# A nanobody interface with a cyanobacterial anti-sigma factor antagonist

Target, an anti-sigma factor antagonist from Cyanophyceae: MSINVKLLELSGILDGVRGNELRREVSDILANGADILLLDMKEVKFIDSSGLGALVSAMQMARNANTKLFVCSISDQVRMLFELTKMDRIFQTFADQDEFNRQVLATQ

Starting binder, a nanobody of 125 residues: QVQLQESGGGLVQAGGSLRLSCTTSGFTSSIRSVSWFRQAPGEEREFVGAIRRIGGTTYYADSVKGRFTISRDNAKNTFYLQMNSLKTEDTAVYYCAALARIGDIPGGKLYYYYWGQGTQVTVSS

Structure prediction before any mutation:
């Protein structure tokens, strides 16, 4: 028995251009089927308002596709932005991939 | 694409030992790590441990630490789970899973978990 898990390691700056790319890539991932999509943000240096909008869109798309979407490895700067914008109410986050594996993959 | 096949399961008495193999094939150079999970009937799947393909760093769940060892033979594309001091609570179907890179996207890298079919381990008292 296998569970369909995709891991997307993001990097750089998540702005309007990258946000639109993220929307398209998430749409493609979901169209090919996924039970779980994990976004690893360890290498994401900065997120602007358009990038946050793209993350919200990704969550909505995943919800509509019955895919669980998780986030891990956000920096302290990104965590502060999530708290200020209430994104911590939308996303379940993990410290890193190891925590995700132990808490999510182990319980599936 | 990567394929995995577990082997080496069976019946063993408590206190005994058993070695499981996870043979990988296909695009095996894309594998970053291999993990072992187990699932007993009526229970949720449990993480057992993992090994990185490069460097060989290992990680173990507390329930098996000190008793189980994960290793690899890159020449044979095979990963091993050595299980010692087995207990009846170790009875489960054991699965290996490989985290493999399947592509690049703008601003990121995409990975997929590939799963084996599982092998039964039964530990009798």

Every structure and binding outcome here came from prediction, not measurement. Residues are numbered sequentially along each chain, without an antibody numbering scheme.

The site centred on a strand near the target's N-terminus. The binder's third complementarity-determining region (CDR3) lay alongside it, pairing backbone to backbone with target Val5, Leu7, Glu9 and, just beyond the strand, Ser11. CDR3 also reached the target helix bearing Glu25 and Ile29, while the binder's framework rested against the C-terminal helix.

Each variant carried one substitution in the binder and was compared with the running best, initially the starting design.

## The CDR3 strand and the turn before it

Y111P replaced a CDR3 tyrosine that paired with the backbone of target Leu7 and lay against Leu7 and Glu9. There was reason to expect weaker binding from this substitution. No reliable pose emerged, but proline has neither an aromatic ring nor a backbone NH, and either loss could have mattered.

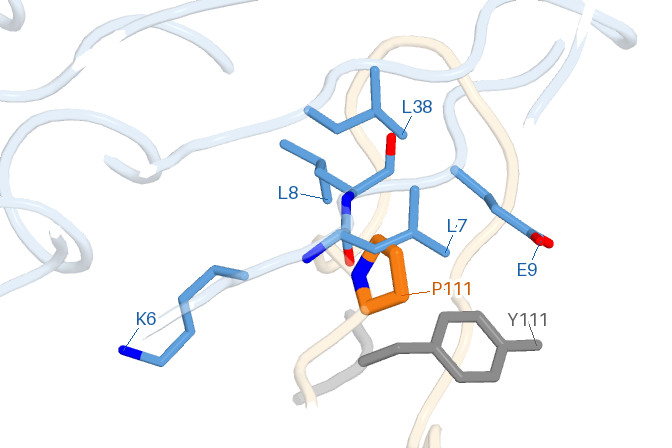
Y111P laid onto the earlier pose, with the old side chain gray, the new one orange, and target Lys6, Leu7, Leu8, Glu9 and Leu38 blue. Throughout, dashed lines are the polar contacts of just the one model drawn; some don't hold up in repeat predictions, and the text doesn't count them.

Y111H put a smaller, more polar ring at the same position beside target Leu7 and Glu9. When it was introduced into the running best, predicted binding declined. The complex could not be modelled with confidence. Since histidine keeps its backbone NH, the result suggested that the tyrosine side chain itself contributed.

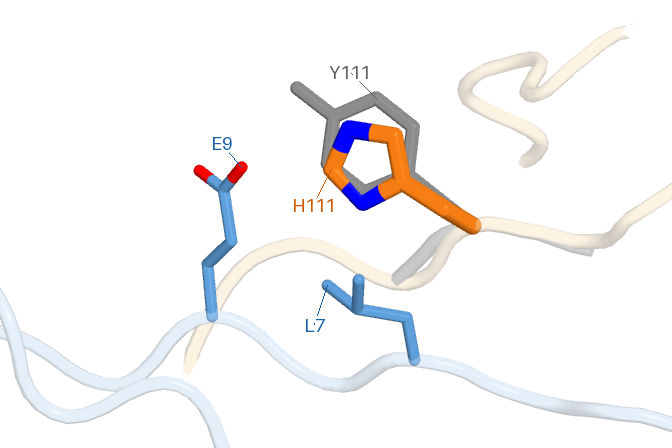
Y111H beside target Leu7 and Glu9.

P106D altered a CDR3 proline that only grazed target Arg18, Glu21 and Glu25. Put simply, the variant was predicted to stick far less tightly. Its placement was uncertain, but aspartate may have loosened the turn while bringing negative charge toward the target's glutamates.

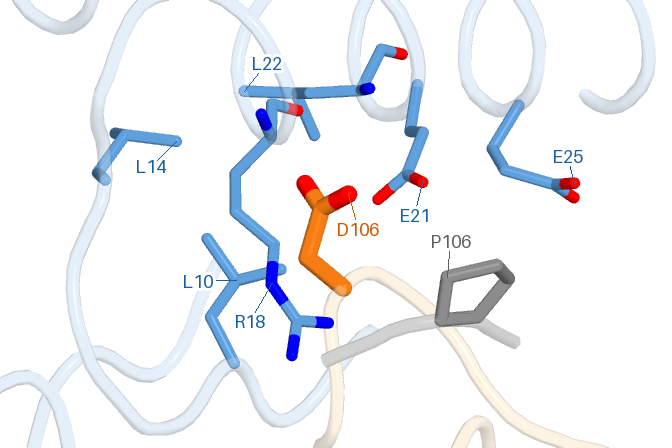
P106D laid onto the earlier pose, near target Arg18, Glu21, Leu22 and Glu25.

L110D exchanged a CDR3 leucine nestled against target Leu8 and Ile29, where strand meets helix. The likely effect, as computed, was much weaker binding. No dependable structure resulted, though burying a carboxylate against these nonpolar side chains would presumably be costly.

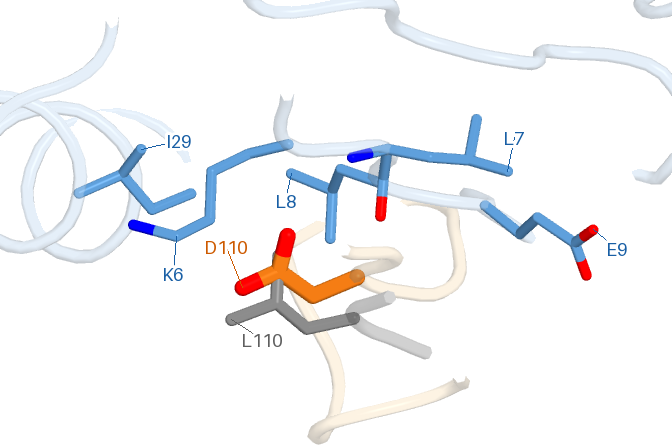
L110D laid onto the earlier pose, with target Lys6 through Glu9 and Ile29.

Y111V placed a short, branched side chain where tyrosine had covered target Leu7 and Glu9. It was expected to weaken binding greatly, and gave no trustworthy pose. Valine generally suits strands, so strand preference alone seemed insufficient here. The starting design remained the running best.

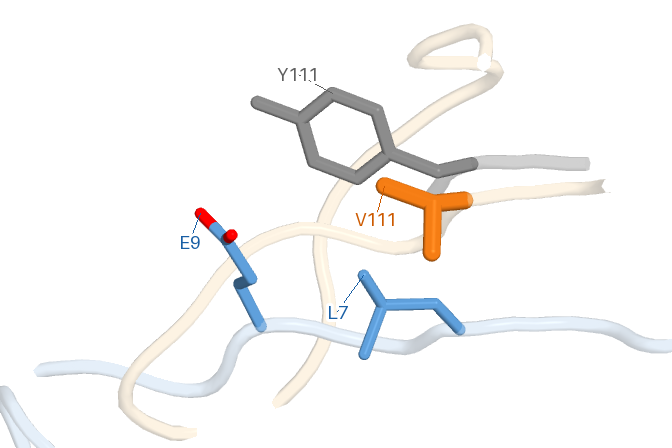
Y111V laid onto the earlier pose, beside target Leu7 and Glu9.

G108S added a small side chain to a CDR3 glycine that had lightly brushed target Glu9, Leu10 and Ser11. There was reason to expect stronger binding, and G108S was carried forward. The serine lay against target Leu8 and hydrogen-bonded to Arg18 and Glu25. These links to the helix probably outweighed the contact lost between binder Ile105 and target Leu8.

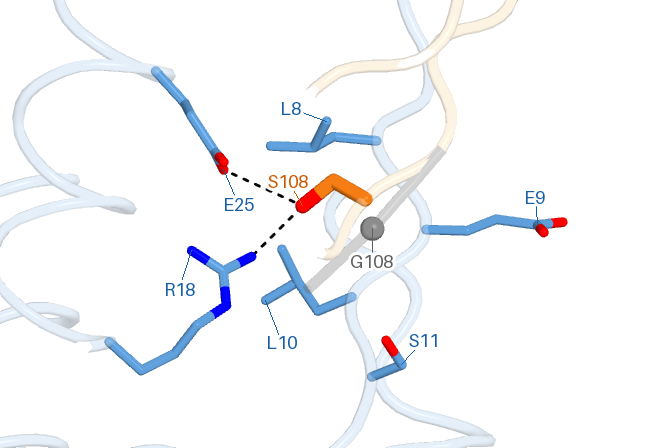
G108S among target Leu8 through Ser11, Arg18 and Glu25.

Y111V was next made alongside Ser108, with the binder's tyrosine still lying over target Leu7 and Glu9. When it entered this running best, predicted binding declined steeply. Again the binder could not be placed reliably, and the serine apparently did not compensate for the missing ring.

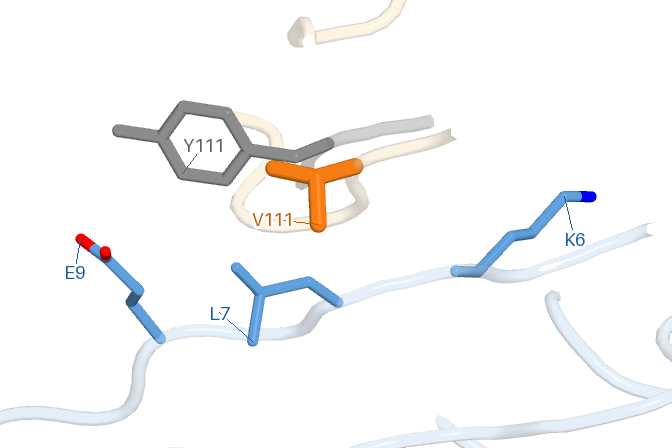
Y111V laid onto the earlier pose, with target Lys6, Leu7 and Glu9.

L110G removed the side chain that touched target Leu8 and Ile29. In short, the modelled binder held on far less tightly, and its pose was unresolved. Because glycine adds no charge, lost hydrophobic packing was the simplest explanation covering both this variant and L110D.

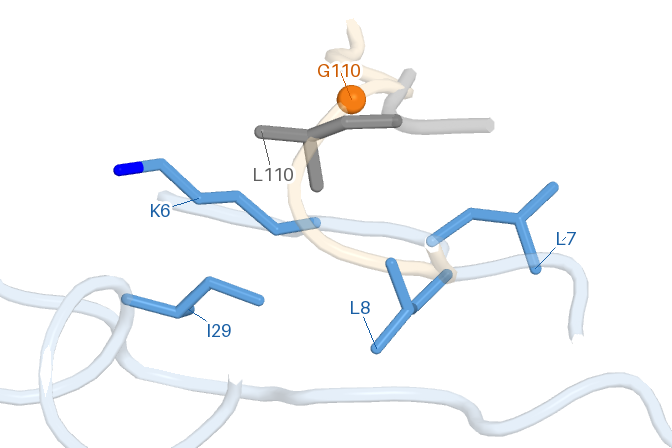
L110G laid onto the earlier pose, near target Lys6, Leu7, Leu8 and Ile29.

## The polar margins of the site

R52H changed a CDR2 arginine that formed a salt bridge with Asp98 in the target's C-terminal helix. The predicted effect was stronger binding, and R52H joined G108S in the running best. The histidine made only glancing contact with target Asp98, so the contacts did not explain the gain.

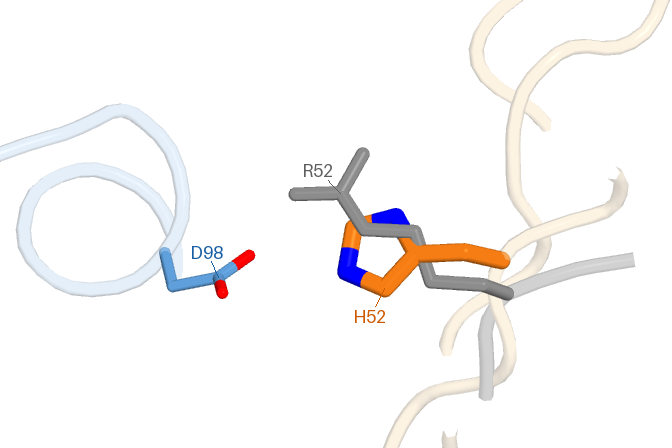
R52H beside target Asp98.

K109E reversed the charge of a CDR3 residue whose backbone paired with target Glu9. It was expected to weaken binding greatly. The pairing survived, and binder Ile102 and Leu110 gained contact with target Lys6, but the new carboxylate sat close to that of Glu9. Repulsion between like charges was the probable cause.

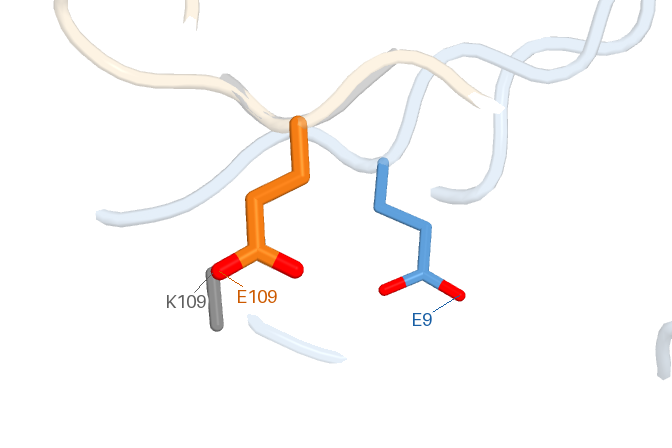
K109E beside target Glu9.

S108I put a bulky hydrocarbon in place of the serine, which in the current model rested against target Leu8. There was reason to expect much weaker binding. Isoleucine touched more of the target, reaching Leu8, Leu10, Glu21, Leu22 and Glu25. It may have crowded the turn or screened the glutamates from water without offering a hydrogen bond in return.

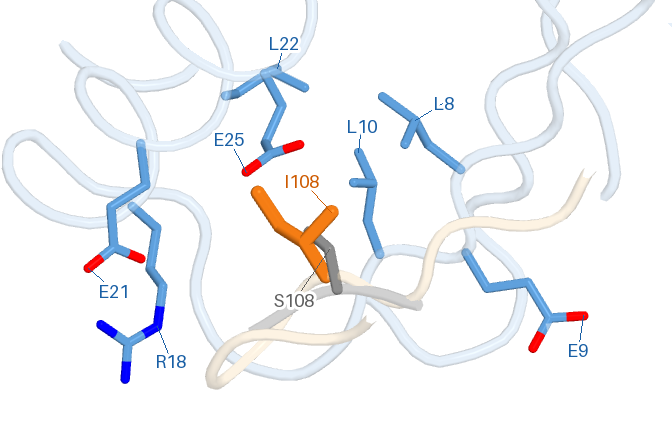
S108I among target Leu8, Leu10, Arg18, Glu21, Leu22 and Glu25.

R32K altered a CDR1 arginine that formed a salt bridge with target Glu9 and a hydrogen bond with Gln97. When it was introduced, predicted binding held about steady, and the running best kept arginine. Lysine preserved the salt bridge but lost the hydrogen bond, suggesting that the charge mattered more.

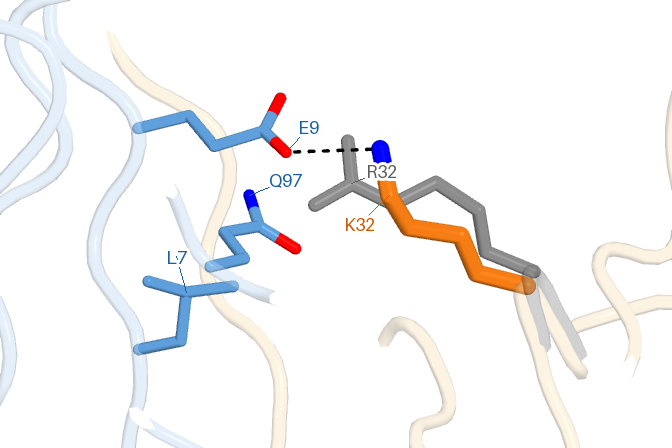
R32K with target Leu7, Glu9 and Gln97.

## Where CDR3 meets the flanking helices

Y113T shortened a CDR3 residue that paired with the backbone of target Val5. The tyrosine also lay against target Val5, Phe100, Asn101 and Leu105, and hydrogen-bonded to Gln97 and Asn101. Put simply, the variant was predicted to stick less tightly. Threonine kept only the backbone pairing, although binder Ile102 gained contact with target Lys6. It was probably too short to span strand and helix.

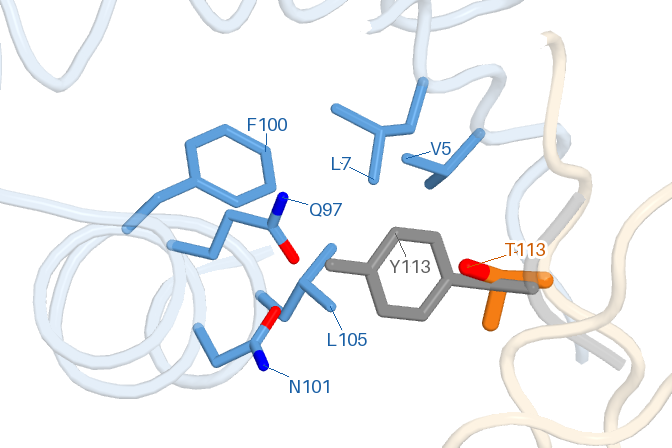
Y113T among target Val5, Leu7, Gln97, Phe100, Asn101 and Leu105.

L110G was then made in the binder carrying His52, again removing the leucine beside target Leu8 and Ile29. The computed effect was much weaker binding, with no credible pose. The change in CDR2 had apparently not eased the need for this hydrophobic contact.

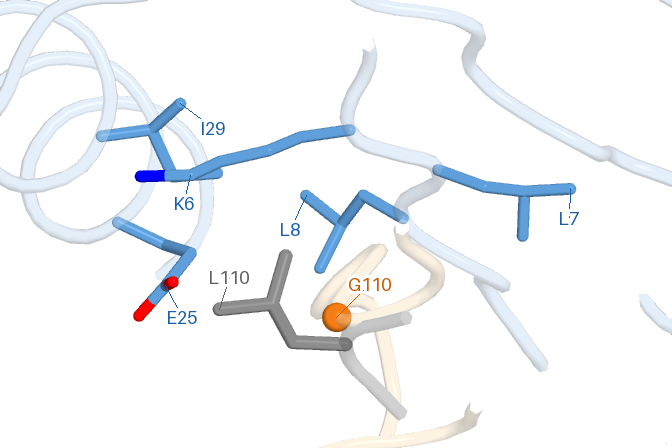
L110G laid onto the earlier pose, with target Lys6 through Leu8, Glu25 and Ile29.

G107L enlarged a CDR3 glycine whose backbone hydrogen-bonded to both the backbone and side chain of target Ser11. It was expected to weaken binding greatly. Without a reliable structure the cause remained uncertain, but the turn may need glycine's small size or its unusual backbone angles.

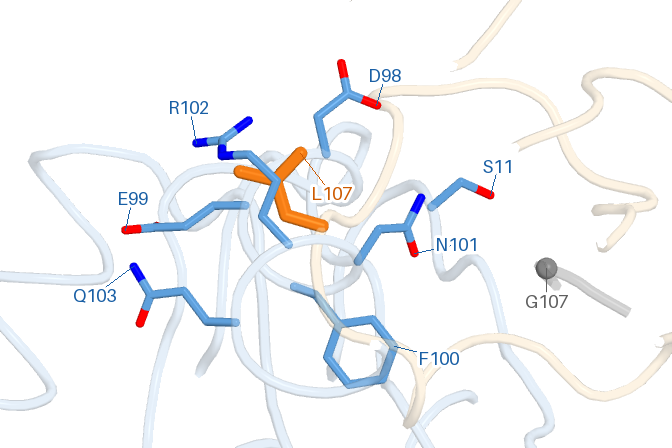
G107L laid onto the earlier pose, with target Ser11 and Asp98 through Gln103.

I105Y replaced a CDR3 isoleucine that leaned on target Glu25. There was reason to expect much stronger binding, and I105Y was carried forward. Tyrosine lay against target Leu8, Glu25 and Ile29 and hydrogen-bonded to Asp28, although binder Leu99 lost contact with target Leu7. A ring tipped with a hydroxyl plausibly suited this nonpolar patch with its acidic rim.

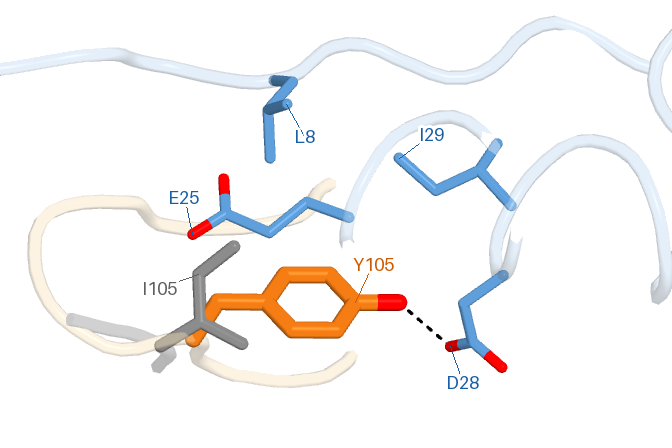
I105Y with target Leu8, Glu25, Asp28 and Ile29.

## Around target Asp98 and Glu9

Y59N exchanged a CDR2 tyrosine that rested on target Arg102. When it was introduced, predicted binding improved, and the variant became the running best. Asparagine touched and hydrogen-bonded to target Asp98. Binder Arg32 gained a salt bridge with target Asp40, and binder Ser33 and Ser35 gained hydrogen bonds to target Gln97 and Asn101, respectively. Binder Trp115 lost contact with target Ser2. The smaller residue may have let this face settle closer to the helix.

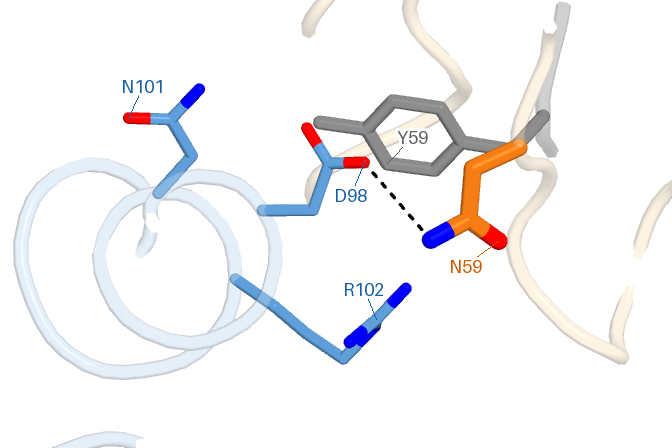
Y59N near target Asp98, Asn101 and Arg102.

Y111V was made in this new setting, where the tyrosine paired with and lay against target Leu7 and hydrogen-bonded to Glu9. In plain terms, the variant was predicted to stick far less tightly. Valine kept the backbone pairing and touched target Glu9, but lost the Leu7 packing and the Glu9 hydrogen bond. Links from binder Arg32 to target Asp40 and Gln97, and from binder Ser33 to Gln97, also vanished. New contacts from binder Gly107 to target Arg18, and from binder Trp115 to target Ser2 and Ile3, evidently did not compensate. The tyrosine's reach across the strand again seemed important.

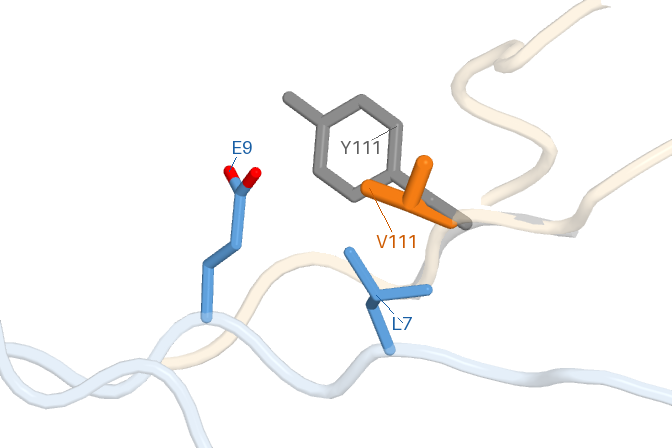
Y111V beside target Leu7 and Glu9.

K109R changed the lysine that paired with and rested against target Glu9. The expected effect was binding neither appreciably stronger nor weaker, and lysine was retained. Arginine kept the backbone pairing but not the packing, and binder Tyr111 lost its hydrogen bond to target Glu9. Taken with K109E, this suggested that charge mattered more here than exact shape.

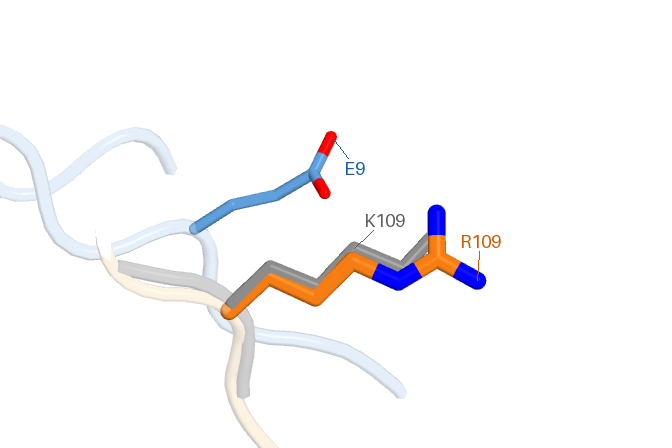
K109R beside target Glu9.

## The whole interface

The best design overall carried R52H/Y59N/I105Y/G108S and was predicted to bind far more strongly than the start, with a confidently modelled interface.

Its sequence: QVQLQESGGGLVQAGGSLRLSCTTSGFTSSIRSVSWFRQAPGEEREFVGAIHRIGGTTNYADSVKGRFTISRDNAKNTFYLQMNSLKTEDTAVYYCAALARIGDYPGSKLYYYYWGQGTQVTVSS

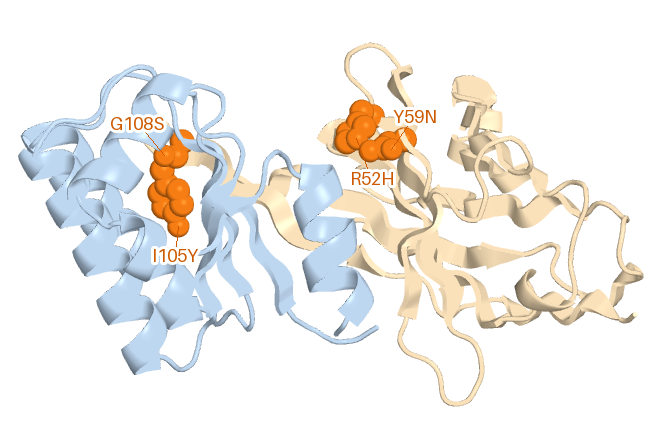
The final complex, with the target pale blue, the binder pale orange, and the side chains that differ from the start as orange spheres.

The predictions favored a binder that pairs its backbone with the target from Val5 to Ser11, through positions 107, 109, 111 and 113, and anchors that pairing with large side chains. Binder Leu110 and Tyr105 covered target Leu8 and Ile29, binder Tyr111 lay across target Leu7 and Glu9, and binder Tyr113 reached the C-terminal helix.

In the binder's turn, they favored Pro106, Gly107 and a small polar serine at 108. Lysine and arginine served about equally at binder positions 32 and 109, near target Glu9. In CDR2, the preferred residues were His52 and Asn59, both hydrogen-bonded to target Asp98 in the final model. The framework contacts were not varied, so their importance remained untested.

The predictions disfavored acidic residues at binder positions 106, 109 and 110, bulky hydrocarbons at 107 and 108, and smaller replacements for Leu110, Tyr111 or Tyr113.